# A minibinder against a putative pre-16S rRNA nuclease

## The binder and the target surface

We began with a helical minibinder of 78 residues that had no settled way of sitting on its target, a putative pre-16S rRNA nuclease from Gammaproteobacteria. Every structure and every change in binding described here was computed, and none was measured in the lab.

The target: MGNIMTTILAIDYGQKKIGLAVGQMITQTAQPLDVIFIKGDFWLKINKIFKEWQPAAVVIGEPKLADDTPHPLEKLIESFIFELKKRYNVKIYRENEAFTSFEASQYHTGANYNKPVDAHAAAIILESWMRANHA

The starting design: SDEEALRKQVPFTRDILAVLKKMIRKLGDPPDLVAGLQALYDQLEAYKKVPVDDRPAARTALQQNIDALHARIQRAAQ

Predicted complex (target, then binder):
């Protein structure tokens, strides 16, 4: 048992950008929300998302290389998770994101294509996590 | 923008209520649960008119009421 929170925020943390999606366990669906560039005080933009959506939990994609070699972003993701916990006191889940043609195709250029793709990657992460944690 | 957030939040919430409606219908539409769902639809309509500064509190209240009705539905299904 357990009350499934109505709002879960998913984060695809990249080198230069953060993709965002929101979803809920009761519908088993997620939708792309936005992309935030990692420059300046991007925490102001993250705080605005938390104020607007008040997520009960966060799912963060954690890409790993083949053979479980840690991804180069691992230390940055750990620091980001630490800041999230410090600022919002929310439960954080990690979803292992295997390298696939998905990652290669999702980071190809194109202003409109690039922006929706990063937020869609976050939505895919959330849907994958929800499937694995479905009771 | 604040207007764009609202535009995404309303359908997001309406989809949740649609699932609750289907769950209640599978139980034979118990009157107390039907009334609870109607109150949530009314609360969502009121949410559309909440001033921006008050939206975080109003959204928290709406989320809590959704969770409460969901728990009532689950108990009724046992």
């Amino acid at each position: 048992m357990g009350n499934i929170m109505t709002t879960i925020l998913a984060i695809d943390y990249g080198q230069k950008k953060i993709g965002l999606a929101v979803g809920q366990m009761i519908t088993q669906t997620a939708q792309p929300l936005d992309v935030i560039f990692i420059k300046g005080d991007f925490w102001l933009k993250i705080n605005k998302i938390f104020k607007e959506w008040q997520p009960a939990a966060v799912v963060i994609g954690e890409p790993k290389l083949a053979d479980d070699t840690p991804h180069p972003l691992e230390k940055l993701i750990e620091s980001f998770i630490f800041e999230l916990k410090k600022r919002y006191n929310v439960k954080i889940y990690r979803e292992n994101e295997a390298f696939t043609s998905f990652e290669a195709s999702q980071y190809h250029t194109g202003a409109n294509y690039n922006k929706p793709v990063d937020a869609h990657a976050a939505a895919i992460i959330l849907e994958s996590w929800m499937r694995a944690n479905h009771a | 923008s604040d207007e764009e957030a609202l535009r995404k939040q309303v359908p997001f919430t309406r989809d949740i209520l649609a699932v609750l409606k289907k769950m209640i219908r599978k139980l034979g539409d118990p009157p107390d649960l039907v009334a609870g769902l109607q109150a949530l639809y009314d609360q969502l309509e009121a949410y559309k008119k909440v001033p921006v500064d008050d939206r975080p509190a109003a959204r928290t209240a709406l989320q809590q009421n959704i969770d409460a009705l969901h728990a009532r539905i689950q108990r009724a299904a046992q």

At each step, a script made one or two mutations in the working design, meaning the best one up to that point.

## The faces of helix 1 and helix 3

The first step changed binder Ala5 to Ser and Val19 to Tyr, both in helix 1. Against the target, this variant was predicted to perform worse than the start. One mutation added a small hydroxyl group and the other a bulky ring, but neither design could be placed reliably, so no contacts explained the loss.

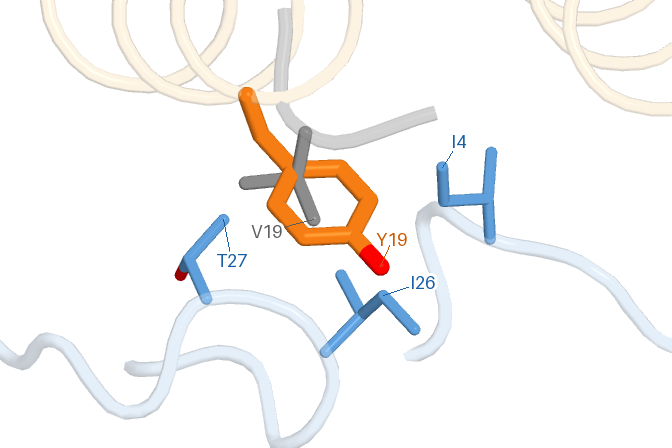
Binder Val19 to Tyr, with the old side chain in gray, the new one in orange, and target Ile4, Ile26 and Thr27 in blue. Here and below, any dashes link polar atoms that lie close in one sampled model; the description keeps to bonds found in a majority of the models.

Next came binder Lys8 to Met and Phe12 to Tyr, also in helix 1. Introducing them lowered the predicted affinity. The pair removed a positive charge and gave an aromatic ring a polar tip. The binder's position remained uncertain, and the cause did too.

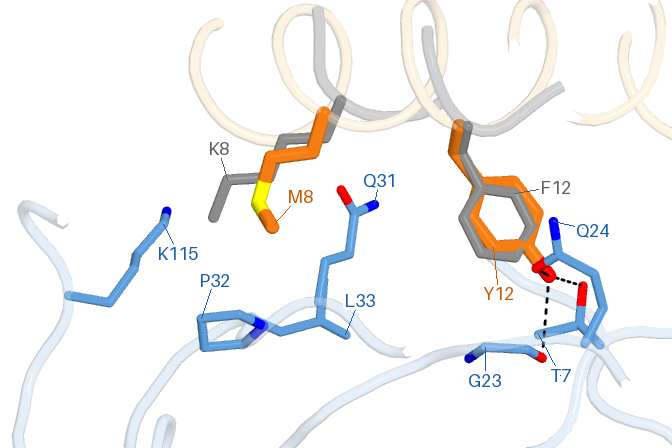
Binder Phe12 to Tyr and Lys8 to Met, with target Thr7, Gly23, Gln24, Gln31 and Leu33.

The third step paired binder Asp15 to Thr in helix 1 with Pro56 to Tyr in helix 3. Our calculations indicated that this disfavored complex formation. Again there was no dependable interface to inspect, and the starting sequence remained the working design.

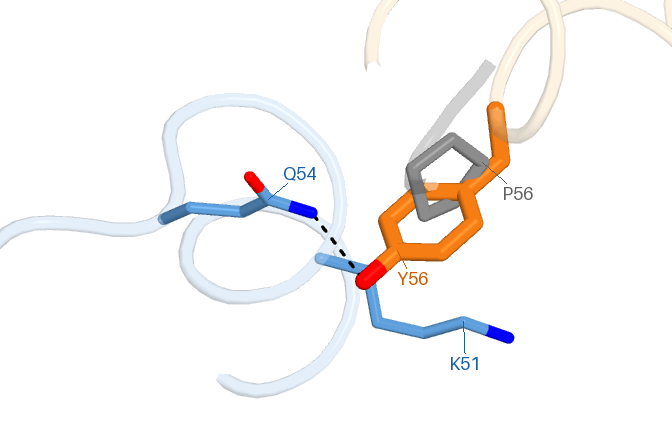
Binder Pro56 to Tyr, with target Lys51 and Gln54.

Step four changed only binder Arg59 to Phe, in helix 3. This variant was predicted to perform far better than the working design. The binder now took up a defined position, with Phe59 against Trp53, a helical residue of the target. Arginine is flexible, charged and costly to bury, so a nonpolar ring was plausibly a better partner for the broad face of a tryptophan. Phe59 was carried forward.

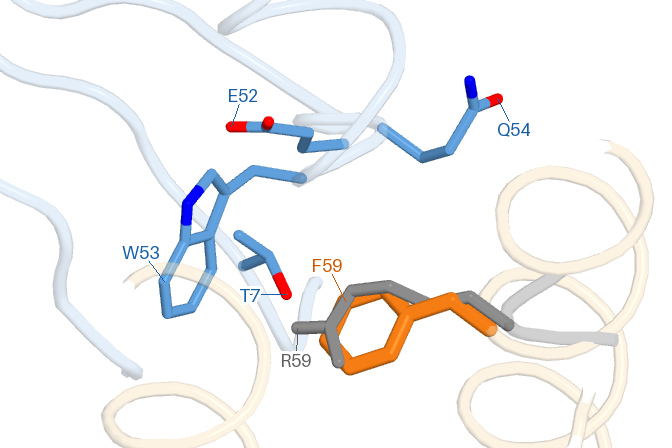
Binder Arg59 to Phe, with target Thr7, Glu52, Trp53 and Gln54.

## Around target Trp53 and the neighboring strands

Step five combined binder Phe12 to Met with Gln74 to Arg, near the end of helix 3. Introducing the pair sharply lowered the predicted affinity. Phe12 had rested against the target strand at Val22, Gly23 and Gln24, also reaching Thr7 and Trp53, while Gln74 had made no lasting contact. The variant no longer docked convincingly. Losing the flat ring seemed the likelier cause, although the mutations were not tested apart.

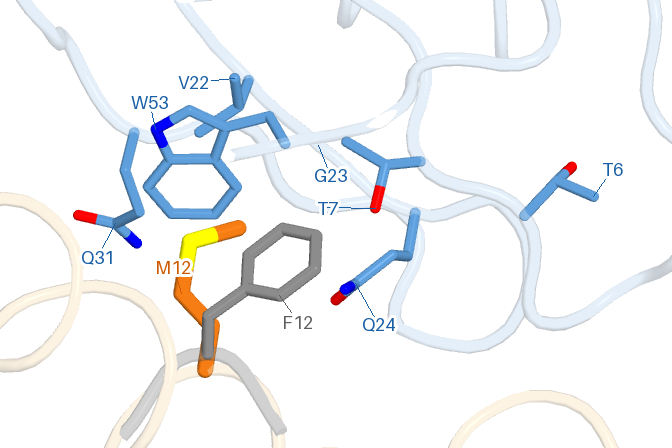
Binder Phe12 to Met, with target Thr7, Val22, Gly23, Gln24 and Trp53.

Then came binder Arg14 to Asn, in helix 1. The calculations indicated that it was roughly neutral toward complex formation. Neither side chain engaged the target consistently, which probably explained why losing length and charge mattered so little. The working design kept Arg14.

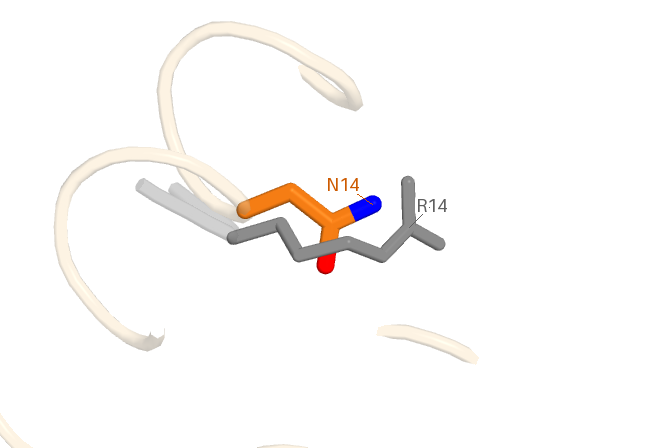
Binder Arg14 to Asn, with no target residue near enough to show.

Step seven changed binder Gln9 to Arg and Phe12 to Tyr, a turn apart on helix 1. In the predictions, this variant fared far worse than the working design. Gln9 had hydrogen-bonded to the backbone of target Glu52 and leaned on Trp53, while Phe12 had bridged Trp53 and the strand. Afterward, no reliable arrangement emerged. Arginine may have been too long for that hydrogen bond, or the tyrosine hydroxyl may have been hard to bury.

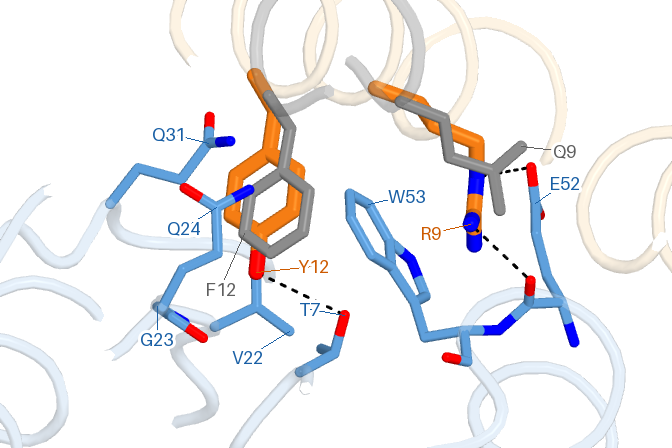
Binder Phe12 to Tyr and Gln9 to Arg, with target Val22, Gly23, Gln24, Glu52 and Trp53.

On helix 3, step eight changed binder Phe59 to Leu and His70 to Tyr. Together they left the expected affinity about where it was, and neither was kept. Leu59 still met target Trp53 and also reached Gln54, while Tyr70 lay against target Ile4 and Ile26, as histidine had. Elsewhere, binder Ile16 picked up target Thr6, and binder Gln63 gained hydrogen bonds to the backbone of target Trp53 and Gln54. Position 59 apparently did not need to be aromatic, at least alongside Tyr70.

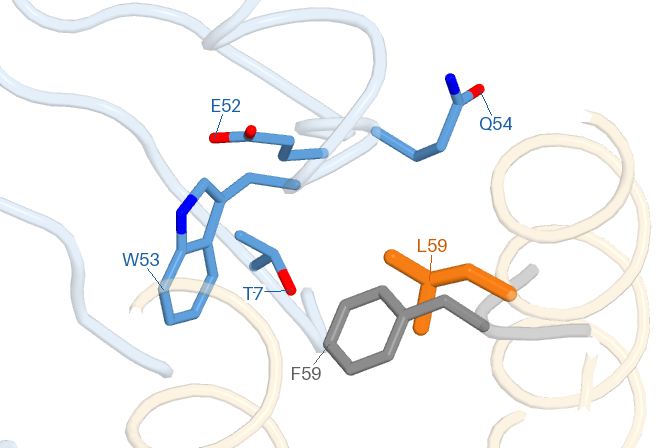
Binder Phe59 to Leu, with target Thr7, Glu52, Trp53 and Gln54.

Step nine brought binder Lys8 to Arg and Pro56 to Glu. Our calculations indicated that the pair strongly disfavored complex formation. Arg8 kept lysine's contact with target Trp53 and its hydrogen bond to the Leu33 backbone, and it added packing against Leu33 and a bond to the Pro32 backbone. Glu56 stayed against target Lys51 and Gln54 and gained a hydrogen bond to Gln54. These richer contacts did not explain the loss. One possibility was that the rigid proline had helped shape the beginning of helix 3.

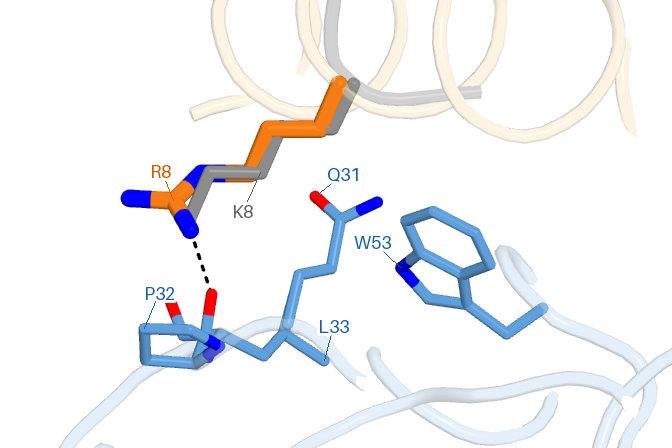
Binder Lys8 to Arg, with target Gln31, Pro32, Leu33 and Trp53.

The tenth step changed binder Asp2 to Asn, at the start of helix 1, and Phe59 to Ile. Against the target, the modelled variant performed far worse than the working design. Asp2 had formed a salt bridge with target Lys48, despite lying near the like charge of Glu52, and Phe59 had covered Trp53. Now the binder's placement became uncertain. The missing charge could have mattered, as could the shape of isoleucine, which branches closer to the backbone than leucine or phenylalanine.

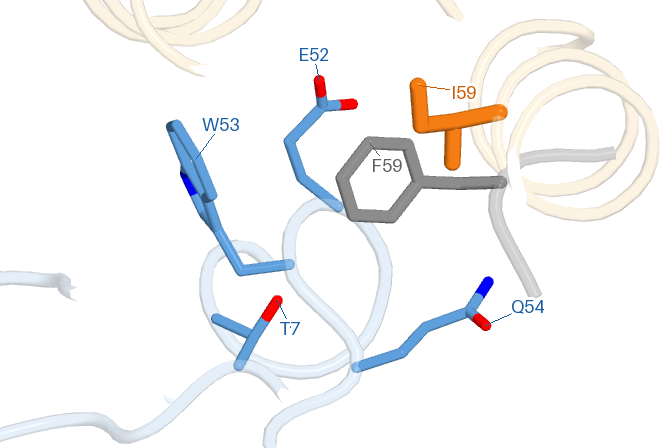
Binder Phe59 to Ile, with target Thr7, Glu52, Trp53 and Gln54.

## The target's loops and the edges of the interface

Step eleven paired binder Ala5 to Met with His70 to Glu. Introducing them greatly reduced the predicted affinity. Ala5 had touched only target Glu52, whereas Met5 also spread over Leu33, Asp34, Ile49 and Trp53. Glu70 kept target Ile4 but lost Ile26. A carboxylate beside these nonpolar loop residues may have been costly, or methionine may have crowded its site, and this step could not tell which.

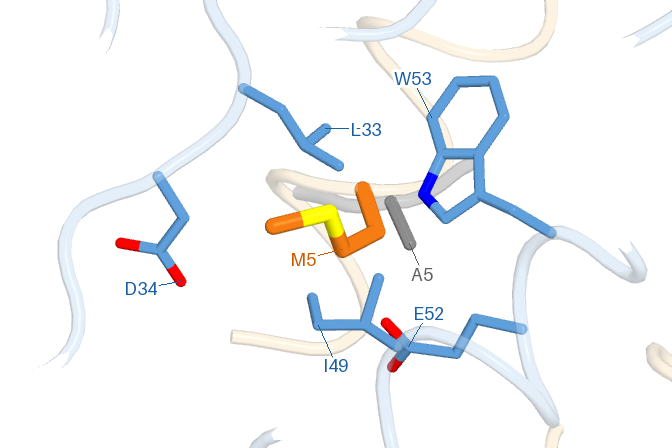
Binder Ala5 to Met, with target Leu33, Asp34, Ile49, Glu52 and Trp53.

Binder His70 to Tyr was then tried alone. It was computed to be about neutral toward complex formation and was not kept. The new ring stayed on target Ile26 and traded Ile4 for Met5, so either ring appeared to suit these loops. This also made it less likely that Tyr70 had masked a large penalty from Leu59 in step eight.

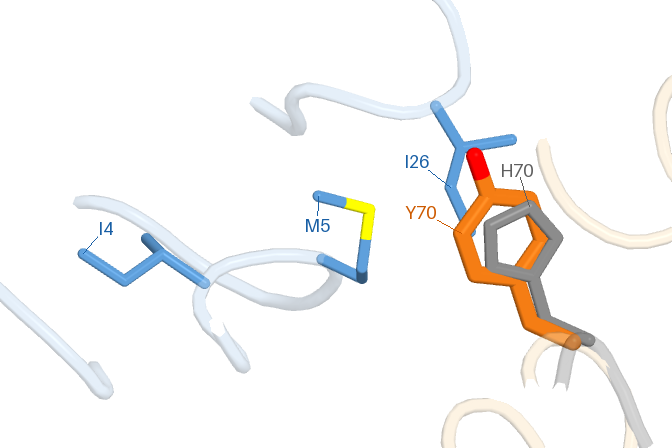
Binder His70 to Tyr, with target Ile4, Met5 and Ile26.

Step thirteen changed binder Asp67 to Tyr, one turn earlier on helix 3. This variant was predicted to perform better than the working design. Aspartate had only grazed target Asn3 and Ile4, while tyrosine settled against Ile4 and Met5. Hydrogen bonds from binder Thr60 to target Gln54 and from binder Gln63 to target Thr7 disappeared, but covering nonpolar side chains with a ring apparently outweighed that. Tyr67 joined Phe59 in the working design.

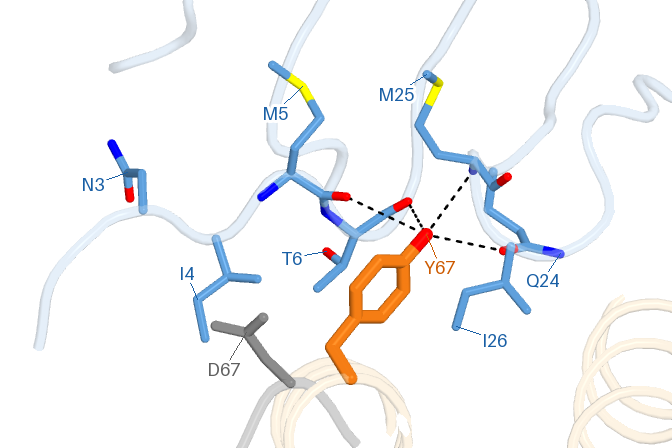
Binder Asp67 to Tyr, with target Asn3, Ile4, Met5, Thr6, Met25 and Ile26.

Back on helix 1, step fourteen changed binder Leu17 to Phe. Introducing it lowered the expected affinity by a large margin. Neither residue held a contact with the target, so the interface offered no direct explanation. The larger ring may have disturbed the packing between the binder's own helices.

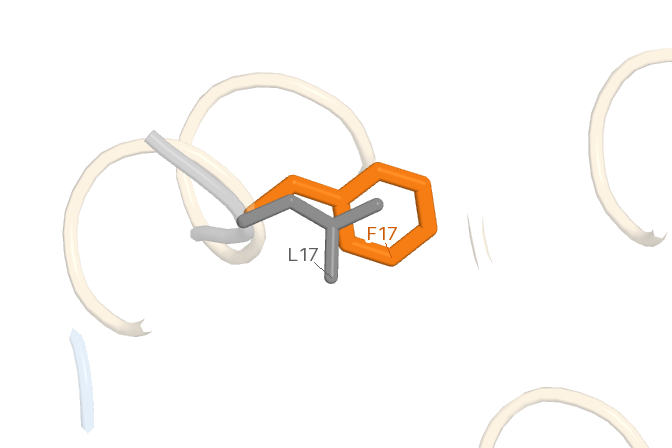
Binder Leu17 to Phe, with no target residue close enough to appear.

Its neighbor followed, binder Ile16 to Leu. Our calculations indicated that this strongly disfavored the complex. Ile16 had fitted against target Gln24, Ile26 and Thr27, while Leu16 kept only Gln24 of these and reached Met5 instead. Binder Leu20 and His70 also picked up target Met5, and binder Lys8 bonded to the backbone of target Pro32. Meanwhile, binder His70 lost target Ile26, and binder Pro56 lost target Gln54. Moving a single branch in a side chain seemed to have shifted the fit across the interface.

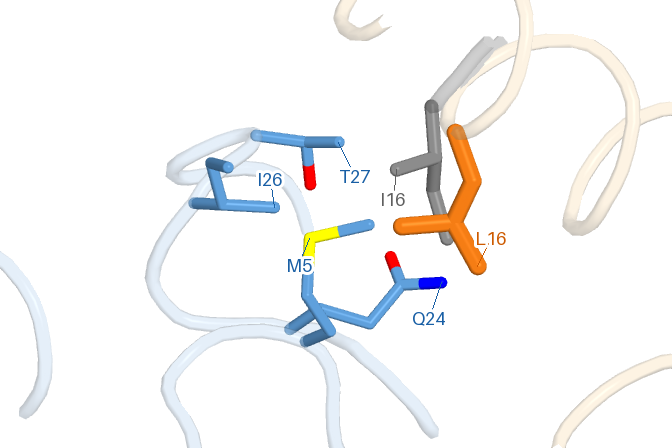
Binder Ile16 to Leu, with target Met5, Gln24, Ile26 and Thr27.

Step sixteen combined Asp29 to Asn, in a binder loop, with binder Tyr67 to Asp. The variant was predicted to do worse than the working design. Position 29 had no steady partner in either form. Asp67 touched target Ile4 but gave up Met5, and the hydrogen bond from binder Gln63 to target Thr7 returned. Since step thirteen had isolated position 67, losing the ring was the probable cause.

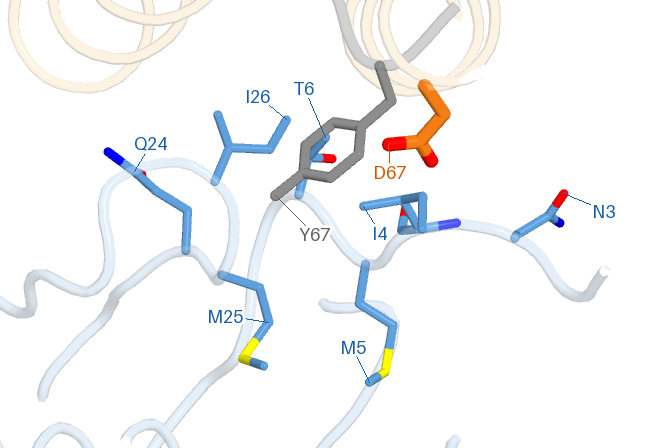
Binder Tyr67 to Asp, with target Asn3, Ile4, Met5, Thr6, Met25 and Ile26.

## From target Gln54 across to the strands

Step seventeen changed binder Pro56 to His. This mutation cut the predicted affinity steeply. Like proline, histidine lay against target Lys51 and Gln54. It added hydrogen bonds to Gln54, including one from its own backbone, and binder Thr60 bonded to Gln54 again. As in step nine, extra hydrogen bonds accompanied a poorer result, which suggested that proline's compact shape or backbone restraint was worth more here.

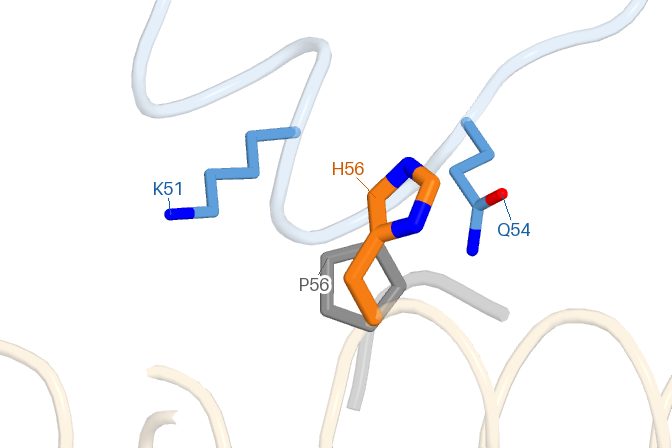
Binder Pro56 to His, with target Lys51 and Gln54.

Step eighteen paired binder Lys8 to Arg with Val19 to Ala. Our calculations indicated that this favored complex formation, and both mutations were carried forward. Arg8 preserved the hydrogen bond to the target Leu33 backbone and the contact with Trp53, and added packing against Leu33. Val19 had rested on target Ile26 and Thr27, whereas Ala19 merely brushed Thr27. Arginine's broad, flat end may have fitted better, or alanine may have given the loop room, and neither could be credited alone. The result did point to Glu56 as the likelier problem in step nine.

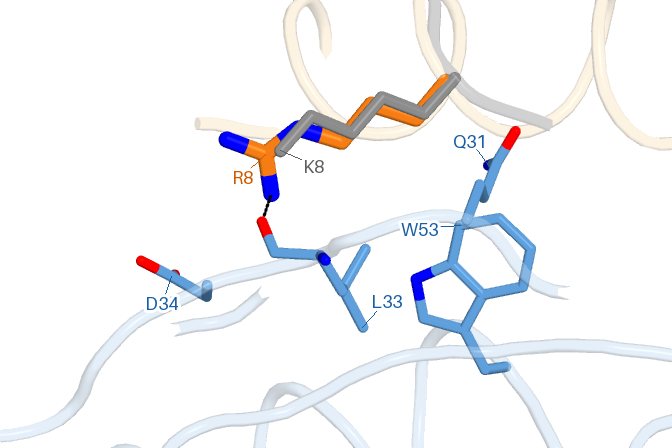
Binder Lys8 to Arg, with target Gln31, Leu33, Asp34 and Trp53.

Step nineteen changed binder Phe12 to Glu. Against the target, this variant was predicted to perform far worse than the working design. The ring had been nestled among target Thr7, Val22, Gly23, Gln24, Gln31 and Trp53, and with glutamate the binder had no clear seat. Every variant that replaced Phe12 had now done worse, consistent with a site that preferred a flat, wholly nonpolar side chain.

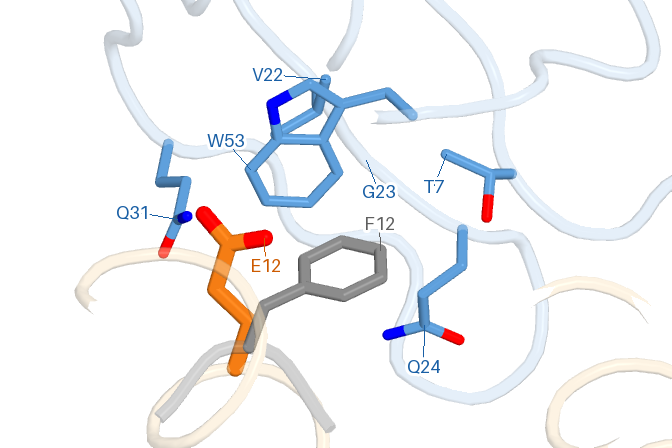
Binder Phe12 to Glu, overlaid on the earlier design's pose, with target Thr7, Val22, Gly23, Gln24, Gln31 and Trp53.

## The interface as a whole

The best design overall came from step eighteen and carried Lys8 to Arg, Val19 to Ala, Arg59 to Phe and Asp67 to Tyr. It was predicted to bind far better than the start, through a confidently modelled interface on helices 1 and 3.

The final design: SDEEALRRQVPFTRDILAALKKMIRKLGDPPDLVAGLQALYDQLEAYKKVPVDDRPAAFTALQQNIYALHARIQRAAQ

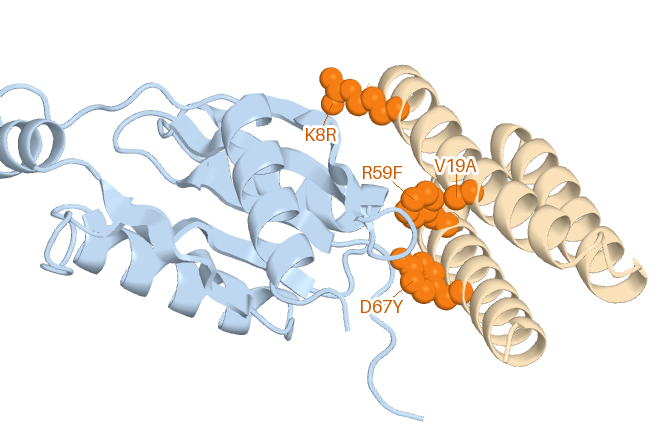
The whole final complex, with the target in pale blue, the binder in pale orange, and the side chains that differ from the start as orange spheres.

So what did this target want from a binder? The predictions favored surrounding target Trp53, with binder Phe12 reaching across to the adjacent strand and a nonpolar residue at binder position 59. Phenylalanine served there, and leucine appeared acceptable. Binder Arg8 and Gln9 also touched Trp53, while their polar groups bonded to the target backbone at Leu33 and Glu52, respectively. At the margins, the favored design kept a small Ala5 against target Glu52 and a rigid Pro56 against target Lys51 and Gln54.

Over the target's loops, the predictions favored rings and well-shaped nonpolar side chains. In the final complex, binder Tyr67 covered target Ile4, Met5, Thr6 and Ile26 and hydrogen-bonded to the backbone of Thr6 and Met25. Binder Ile16, Leu20 and His70 gathered around target Ile26, and tyrosine had done about as well as histidine at position 70.

The predictions argued most clearly against replacing binder Phe12 or Pro56, putting leucine at position 16 or phenylalanine at 17, and having arginine at 59 or aspartate at 67. Asn2, Met5, Arg9, Ile59 and Glu70 in the binder also deserved caution, though each was tried only as half of a pair. Throughout, the predictions favored nonpolar surfaces of matching shape, and added hydrogen bonds were no guarantee of a better design.